# Nanobody mutations against a Roadblock/LAMTOR2 domain protein

The target was a Roadblock/LAMTOR2 domain-containing protein from Ochrophyta.

Target sequence: MSGNQANEVDEVIKELKKNKGFHGFVIMNNDGIVIRHEQMEYKTAVHHAYLVLDLCAKAKDHIRQLFEAPENEVESLRLKTSFYEMIISQHGNFTLVVVQMEEAVIPKEAAAEAEEKKAE

Starting nanobody, numbered sequentially rather than by an antibody scheme: QVQLVESGGGLVQPGGSLRLSCAASGFTVSNYIDGWFRQDPGKEREFVAALSSGTSGTAYADSVKGRFTISRDNAKNTLYLQMNNPKPEDTAVYYCARLEYFGIISDADDYSYWGQGTQVTVSS

The two are predicted to dock like this:
């Protein structure tokens, strides 16, 4: 990554870290080469980079079958599991994956039950 | 530099109950996953349960689902494992652990911090 690109990336990362749920990131190029990663081992970053690029390629293919230009371009993907949320964004030759952990996943029924128990 | 200390192990009868505690001290990151693992002598550590810090996300090994419950008291910075209806095969040294990096929650090798362990023995 060249000097001007590195400065822009640092500023983006600084903004991402303001999110309370921030739990790491990986940046890769279109060939799956990890450019930068935090809060994960390198082998984890490489493994996820490979799978994320495959997922993005398939998502783009399917969206292009569902919609016509100009509404057929995928700008980002957001995936949520029981433990993590992954926000995947592609720009030019680079893909950014941000890993987050969020508290707002609790079902409303379960939250209401917990509130009633505390009120007792 | 997180420090983890387990307590609450001991002898329990099948069908009874036991609650393990893991007191955490030291601060590193605000988002992490806490887990319980167990180990028989000469065997690899086996995943038991995990709980995320930032969500209500939980995971359990199939062998303990419906019997064990993982929870946390954030005010006390303490992780719990409630062991209901324990079986002889649950006999093991139980470890609490903390995963601070993004990783595989059931893979012991991904956890950065470990307690010393507490022995649980299930006998009739």
């Amino acid at each position: 990554m060249s000097g001007n690109q590195a400065n822009e990336v640092d500023e983006v990362i600084k903004e991402l870290k303001k999110n309370k749920g921030f739990h790491g990131f990986v940046i890769m190029n279109n060939d799956g080469i990890v450019i930068r990663h935090e809060q994960m081992e390198y082998k984890t970053a490489v493994h996820h980079a490979y799978l994320v690029l495959d997922l993005c390629a398939k998502a783009k293919d399917h969206i292009r079958q569902l919609f016509e230009a100009p509404e057929n371009e995928v700008e980002s993907l957001r995936l949520k599991t029981s433990f993590y949320e992954m926000i995947i964004s592609q720009h030019g030759n680079f893909t950014l994956v941000v890993v987050q952990m969020e508290e707002a996943v609790i079902p409303k029924e379960a939250a209401a039950e917990a509130e009633e128990k505390k009120a007792e | 530099q997180v420090q983890l200390v387990e307590s609450g192990g001991g002898l329990v009868q099948p069908g009874g109950s036991l609650r393990l505690s893991c007191a955490a001290s030291g601060f590193t990151v605000s988002n992490y996953i806490d887990g319980w693992f167990r180990q028989d002598p000469g065997k690899e550590r086996e995943f038991v349960a995990a709980l995320s810090s930032g969500t209500s996300g939980t995971a359990y090994a199939d062998s303990v689902k419906g019997r064990f419950t993982i929870s946390r008291d954030n005010a006390k910075n303490t992780l719990y494992l409630q062991m209901n209806n324990p079986k002889p095969e649950d006999t093991a040294v139980y470890y609490c652990a903390r995963l601070e990096y993004f990783g595989i929650i059931s893979d012991a090798d991904d956890y950065s911090y470990w307690g010393q362990g507490t022995q649980v023995t299930v006998s009739s």

Every structure and outcome here was computed, and none was measured.

## Gly103→Ser and Ile105→Arg

The first variant carried Gly103→Ser and Ile105→Arg in CDR3, and its predicted affinity was far lower than that of its parent, the starting nanobody. Ile105 had rested against the target's Phe83, while Gly103 had only grazed the target's Tyr84. The variant could not be placed reliably on the target. A long, charged arginine may have suited this aromatic patch poorly, though the serine could also have contributed.

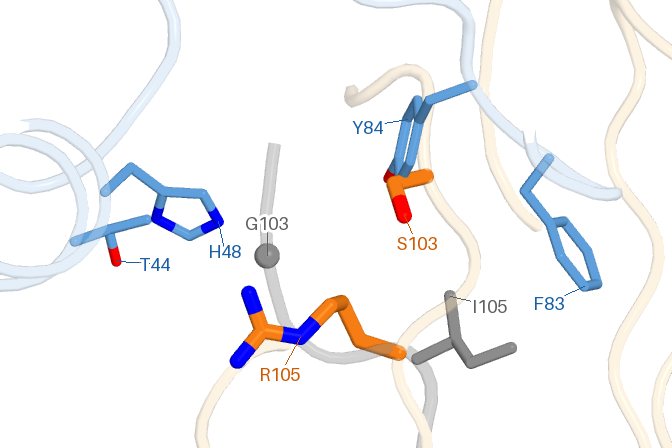
Ile105→Arg and Gly103→Ser are overlaid on the parent's pose near Phe83 and Tyr84, with old side chains gray, new ones orange and target residues blue. In every panel, a dashed line is a polar contact in that particular model; the discussion ignores those that don't recur across predictions.

## Ile33→Tyr

Ile33→Tyr, in CDR1, produced a large predicted loss. The isoleucine had packed against both Phe83 and Tyr84 of the target, whereas the tyrosine variant had no dependable binding geometry. A space that suited a compact, branched side chain probably could not accommodate a rigid ring.

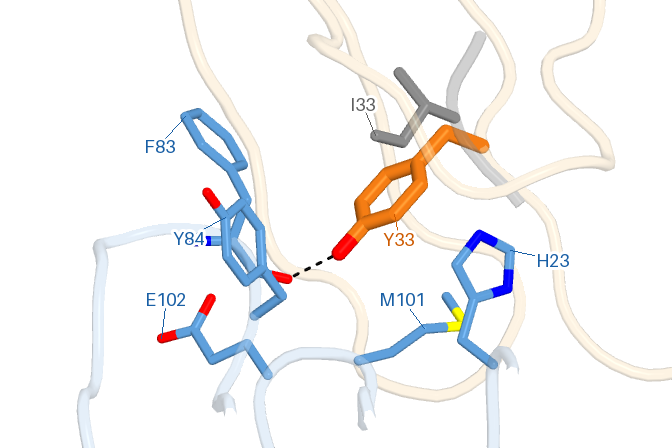
Ile33→Tyr is shown with target residues His23, Phe83, Tyr84 and Met101.

## Gly54→Tyr and Phe102→Ser

Combining Gly54→Tyr in CDR2 with Phe102→Ser in CDR3 gave a variant that ranked far lower. Phe102 had formed a backbone-to-backbone hydrogen bond with the target's Gln39 and packed against its Met40, Thr44, His48, Tyr84 and Val99. Gly54 had skimmed target residues Met101 to Glu103. No convincing complex emerged, perhaps because serine offered little nonpolar surface, or because tyrosine crowded the glycine's position.

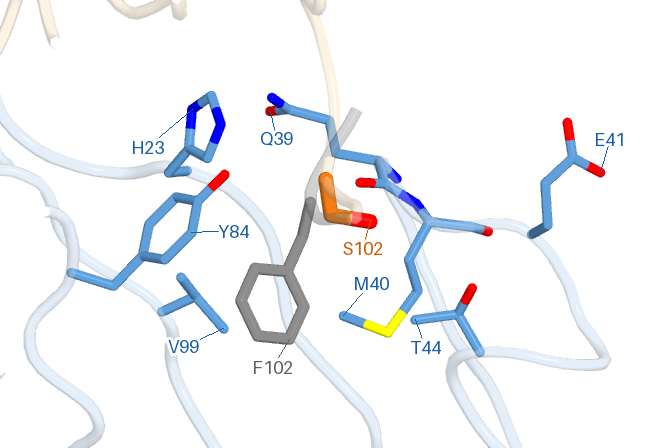
Phe102→Ser is overlaid on the parent's pose near the target's Gln39, Met40, Tyr84 and Val99.

## Leu99→Thr and Tyr101→Gly

The CDR3 pair Leu99→Thr and Tyr101→Gly was predicted to be very harmful. Tyr101 had lain against the target's Gln39 and Met40, while Leu99 made only marginal contact with its Tyr84. The variant's placement was uncertain. Glycine removed a packing surface and may have loosened the loop, but its effect could not be separated from the threonine's.

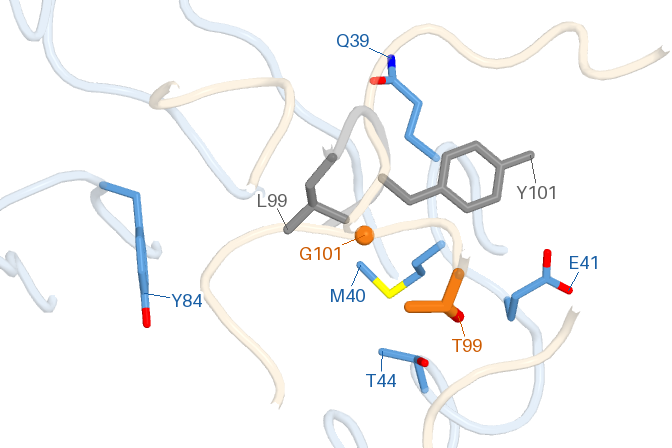
Tyr101→Gly and Leu99→Thr are shown with the target's Gln39, Met40 and Tyr84.

## Phe102→Pro

On its own, Phe102→Pro underperformed badly in silico. The parent's backbone hydrogen bond to the target's Gln39, and its packing around Met40, Tyr84 and Val99, gave way to an unresolved arrangement. Proline lacks an amide hydrogen and restricts the main chain, so it plausibly disrupted the backbone pairing.

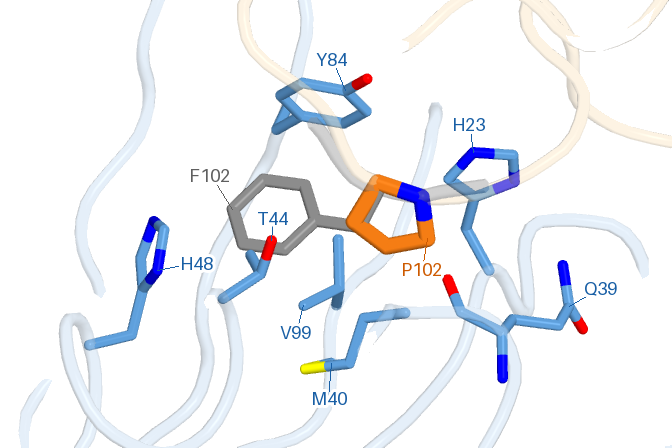
Phe102→Pro is overlaid on the parent's pose beside the target's Gln39, Met40, His48 and Tyr84.

## Ile105→Val

Ile105→Val brought a predicted gain, and this variant became the parent. Valine kept the packing against the target's Phe83 despite being one carbon shorter. Elsewhere, the nanobody's Ile33 gained contact with the target's Met101, and the backbone of its Gly103 formed a hydrogen bond to the target's Tyr84. The smaller side chain may have let the loops settle more snugly while preserving a nonpolar contact.

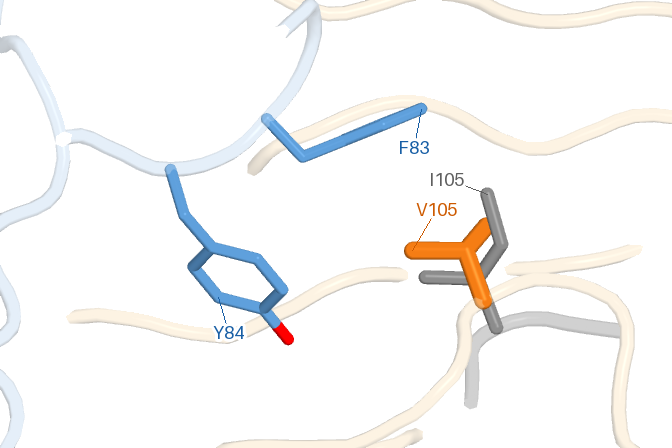
Ile105→Val is shown beside the target's Phe83 and Tyr84.

## Gly57→Glu and Gly103→Val

With Gly57→Glu in CDR2 and Gly103→Val in CDR3, predicted affinity fell steeply. Gly57 had lightly touched the target's Ser82 and Phe83, and Gly103 had supplied the backbone hydrogen bond to its Tyr84. The variant lacked a trustworthy pose. Either side chain could have intruded where the bare glycine backbone approached the target.

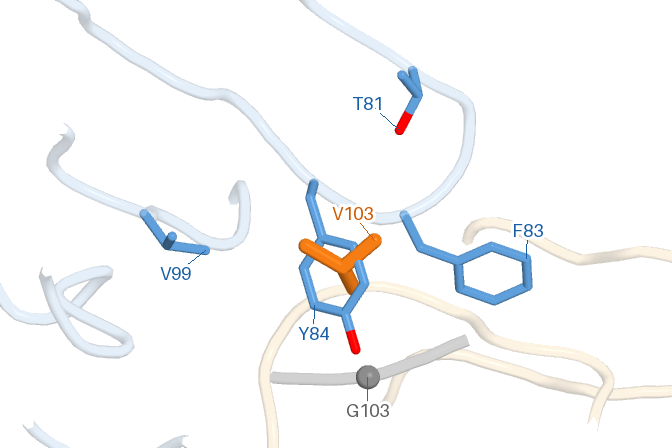
Gly103→Val is overlaid on the parent's pose near the target's Thr81, Phe83, Tyr84 and Val99.

## Gly57→Ala

The single mutation Gly57→Ala ranked lower than the parent. Alanine still brushed the target's Phe83 but no longer its Ser82. The nanobody's Glu100 gained a backbone hydrogen bond to the target's Gln39, while its Ala50 lost packing against Phe83. Even a methyl group appeared to shift the fit, and the added hydrogen bond evidently did not compensate.

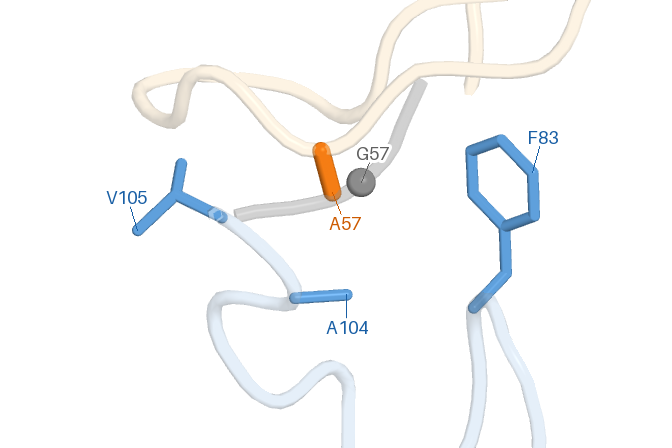
Gly57→Ala is shown near the target's Phe83, Ala104 and Val105, with the parent overlaid on the variant's pose.

## Leu51→Gln and Thr55→Asn

The CDR2 mutations Leu51→Gln and Thr55→Asn together outperformed the parent in silico, and both were carried forward. Gln51, like the leucine before it, scarcely reached the target's Phe83. Thr55 had packed against the target's Ala104, whereas Asn55 had no persistent partner. These contacts did not explain the gain, and neither mutation could be credited alone.

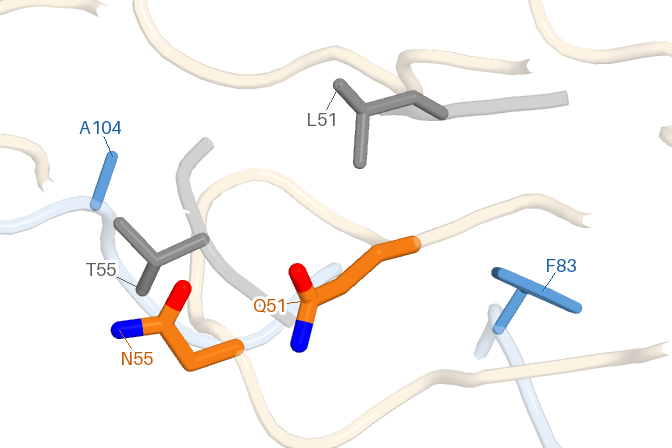
Thr55→Asn and Leu51→Gln are shown with the target's Phe83 and Ala104.

## Asn31→Lys and Ala59→Tyr

A large predicted loss followed Asn31→Lys in CDR1 and Ala59→Tyr in CDR2. Asn31 had hydrogen-bonded to the backbone of the target's Lys20 and Ala104 and packed against its Met101, while Ala59 had sat against its Phe83. No reliable complex was obtained. Lysine may have been too long to reproduce the short amide's bonds, and tyrosine too large for the alanine's place.

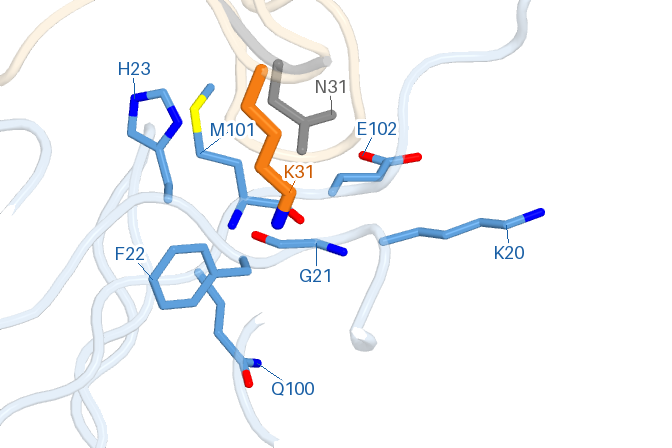
Asn31→Lys is overlaid on the parent's pose near the target's Lys20, Gly21, Phe22 and Met101.

## Ala50→Ile and Gly103→Val

Ala50→Ile in CDR2, paired with Gly103→Val, was predicted to be severely harmful. In the parent, Ala50 touched the target's Phe83 and the Gly103 backbone bonded to its Tyr84, but the variant's position was poorly defined. Both mutations added branched bulk beside these rings, suggesting crowding. The valine had appeared in an earlier large loss, although again with a companion mutation.

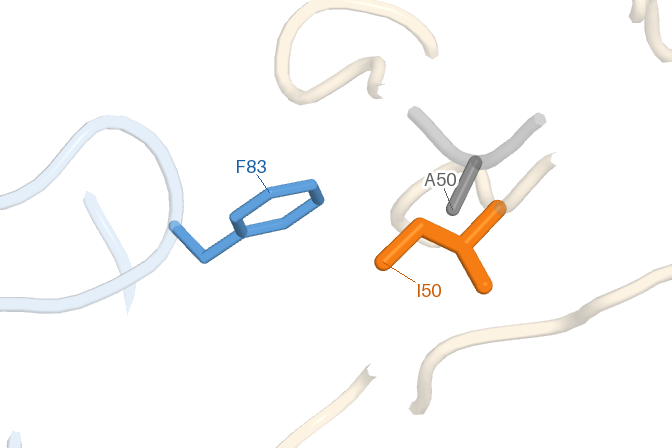
Ala50→Ile is shown next to the target's Phe83.

## Gly54→Ser

Predicted affinity was lower with Gly54→Ser. Glycine had made only glancing contact with target residues Glu102 to Ala104, whereas serine packed against that Glu102. The nanobody's Asn31 also gained packing on the target's Gly21 and a hydrogen bond to the backbone of its Phe22. The added contacts did not account for the loss; possibly CDR2 needed a backbone shape that glycine adopted more easily.

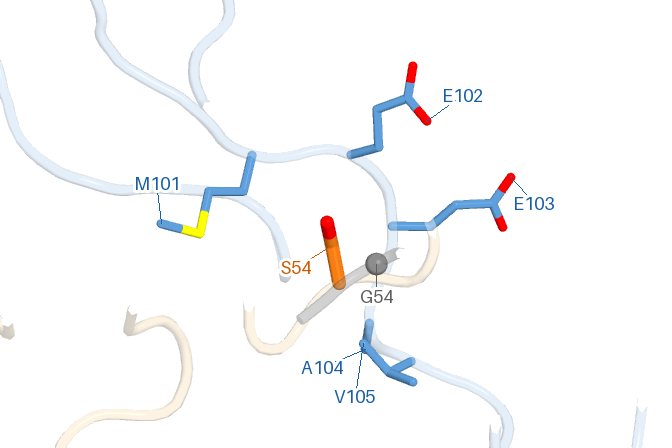
Gly54→Ser is shown alongside target residues Met101 to Val105.

## Gln51→Glu and Ala59→Phe

The variant bearing Gln51→Glu and Ala59→Phe ranked far below the parent. Ala59 had packed against the target's Phe83, which Gln51 only just reached, and the variant could not be positioned with confidence. As with tyrosine, a ring at position 59 may have been too bulky, although the new negative charge was another possible cause.

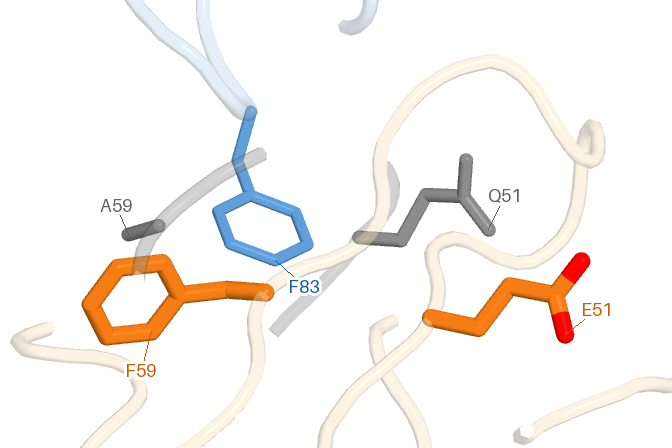
Ala59→Phe and Gln51→Glu are shown around the target's Phe83.

## Ser56→Gly and Phe102→Met

Ser56→Gly in CDR2 and Phe102→Met in CDR3 underperformed by a wide margin in silico. Methionine retained the backbone bond to the target's Gln39 and the packing against its Met40, His48, Tyr84 and Val99. Glycine, however, lost the serine's hydrogen bond to the target's Glu102 and merely grazed its Ala104. That missing bond was the more visible explanation, but the flexible methionine could also have carried a cost.

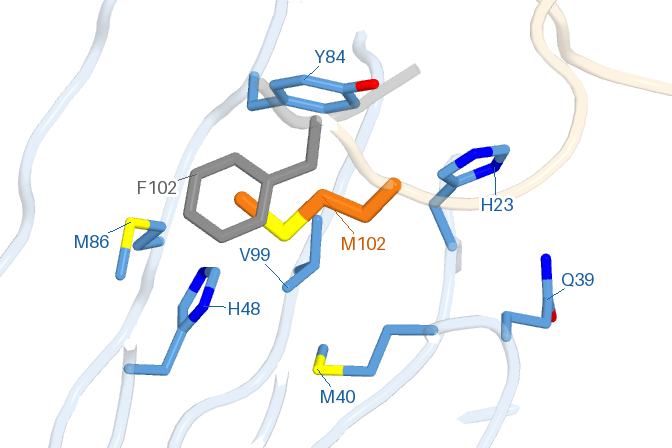
Phe102→Met is shown among the target's Gln39, Met40, His48, Tyr84 and Val99.

## Ser52→Gly and Tyr101→Ala

Predicted affinity dropped sharply with Ser52→Gly in CDR2 and Tyr101→Ala in CDR3. Ser52 had contacted the target's Phe83, and Tyr101 had extended across its Gln39, Met40 and Glu41. The variant had no well-supported pose. Shortening both side chains probably removed useful packing from separate parts of the site.

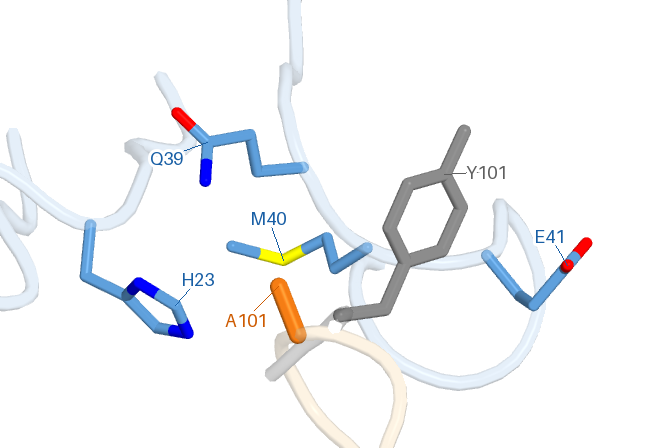
Tyr101→Ala is overlaid on the parent's pose beside the target's Gln39, Met40 and Glu41.

## Tyr101→Leu and Phe102→Val

Together, Tyr101→Leu and Phe102→Val were predicted to be helpful, and this variant became the parent. Leu101 kept contact with the target's Gln39 but gave up Met40 and Glu41. Val102 preserved the backbone bond to Gln39 and the packing against the target's Met40, Tyr84 and Val99, losing His48.

Aromatic rings were therefore not required at these positions. Medium-sized aliphatic side chains may have fitted more easily, and valine's preference for an extended backbone may have supported the pairing with Gln39. The gain belonged to the two mutations jointly.

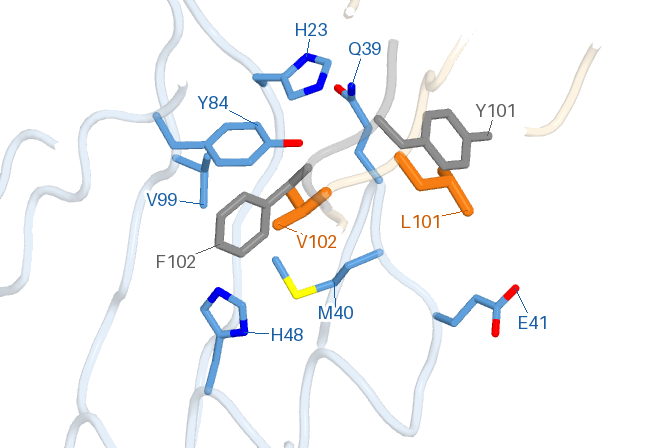
Phe102→Val and Tyr101→Leu are shown with the target's Gln39, Met40, His48, Tyr84 and Val99.

## Ser53→Lys and Val105→Ala

Ser53→Lys in CDR2 with Val105→Ala in CDR3 gave a large predicted loss. Ser53 had brushed the target's Glu102, Ala104 and Val105, while lysine found no lasting contact, even with that glutamate. Ala105 still met the target's Phe83, and the nanobody's Ser56 switched its hydrogen bond from the side chain of the target's Glu102 to its backbone. Thinner packing on Phe83 or a disturbed CDR2 could have been responsible.

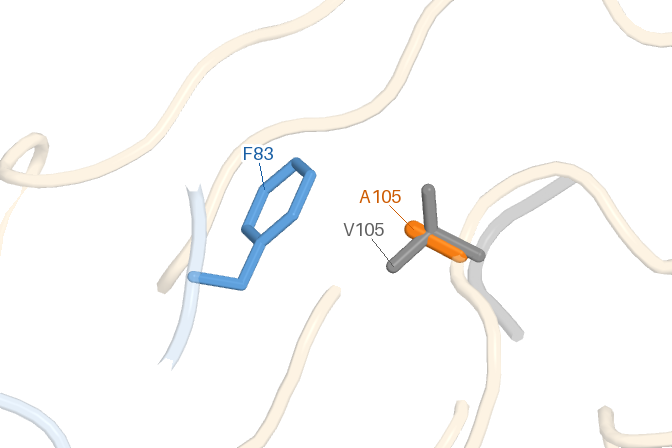
Val105→Ala is shown against the target's Phe83.

## Ile33→Phe

Ile33→Phe ranked far lower than the parent. Isoleucine had packed against the target's Phe83, Tyr84 and Met101, and phenylalanine left no credible arrangement of the complex. Since tyrosine had behaved similarly, the likely obstacle was the ring's size and shape rather than a hydroxyl group.

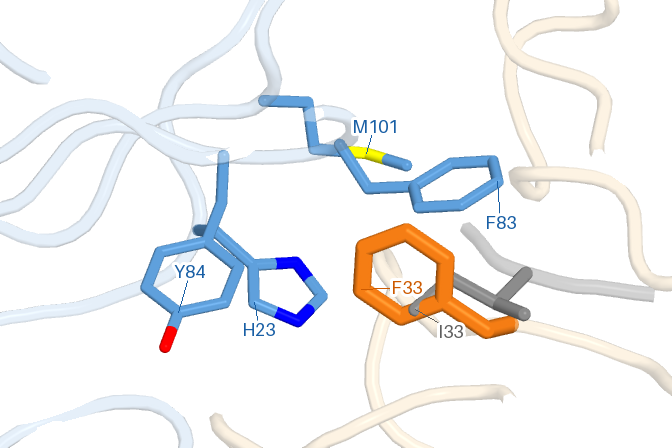
Ile33→Phe is shown with the target's His23, Phe83, Tyr84 and Met101.

## The resulting design

The best design carried Leu51→Gln, Thr55→Asn, Tyr101→Leu, Phe102→Val and Ile105→Val. It ranked far higher than the starting nanobody, and its predicted interface was of moderate confidence.

Final sequence: QVQLVESGGGLVQPGGSLRLSCAASGFTVSNYIDGWFRQDPGKEREFVAAQSSGNSGTAYADSVKGRFTISRDNAKNTLYLQMNNPKPEDTAVYYCARLELVGIVSDADDYSYWGQGTQVTVSS

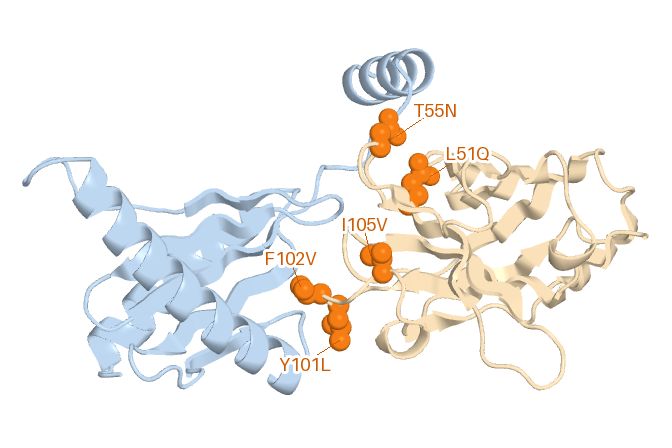
The whole final complex is shown with the target pale blue, the nanobody pale orange and side chains that differ from the start as orange spheres.

## What the target wanted from a binder

The predictions favored compact side chains around the target's Phe83 and Tyr84. The nanobody's Ile33 packed against both, while its Ala50, Ser52, Ala59 and Val105 surrounded Phe83. Single mutations supported valine over isoleucine at 105 and isoleucine over aromatic rings at 33.

In CDR3, they favored Leu101 and Val102 as a pair, with position 102 nonpolar and able to bond through its backbone to the target's Gln39. The backbones of the nanobody's Glu100 and Gly103 added hydrogen bonds to the target's His23 and Tyr84, respectively. Short polar side chains made further links: Asn31 to the backbone of the target's Lys20, Ser56 to its Glu102, and framework Asn74 to the backbone of its Val105.

The clearest things to avoid in the nanobody were rings at 33, proline at 102, and even small side chains at glycines 54 and 57. Evidence from paired mutations argued less directly against bulk at 50, 59 and 103, lysine at 31 or 53, arginine or alanine at 105, and shrinking 52, 56 or 101 to the smallest residues. Overall, the predictions favored close fit and preserved backbone hydrogen bonds over larger side chains or additional contacts.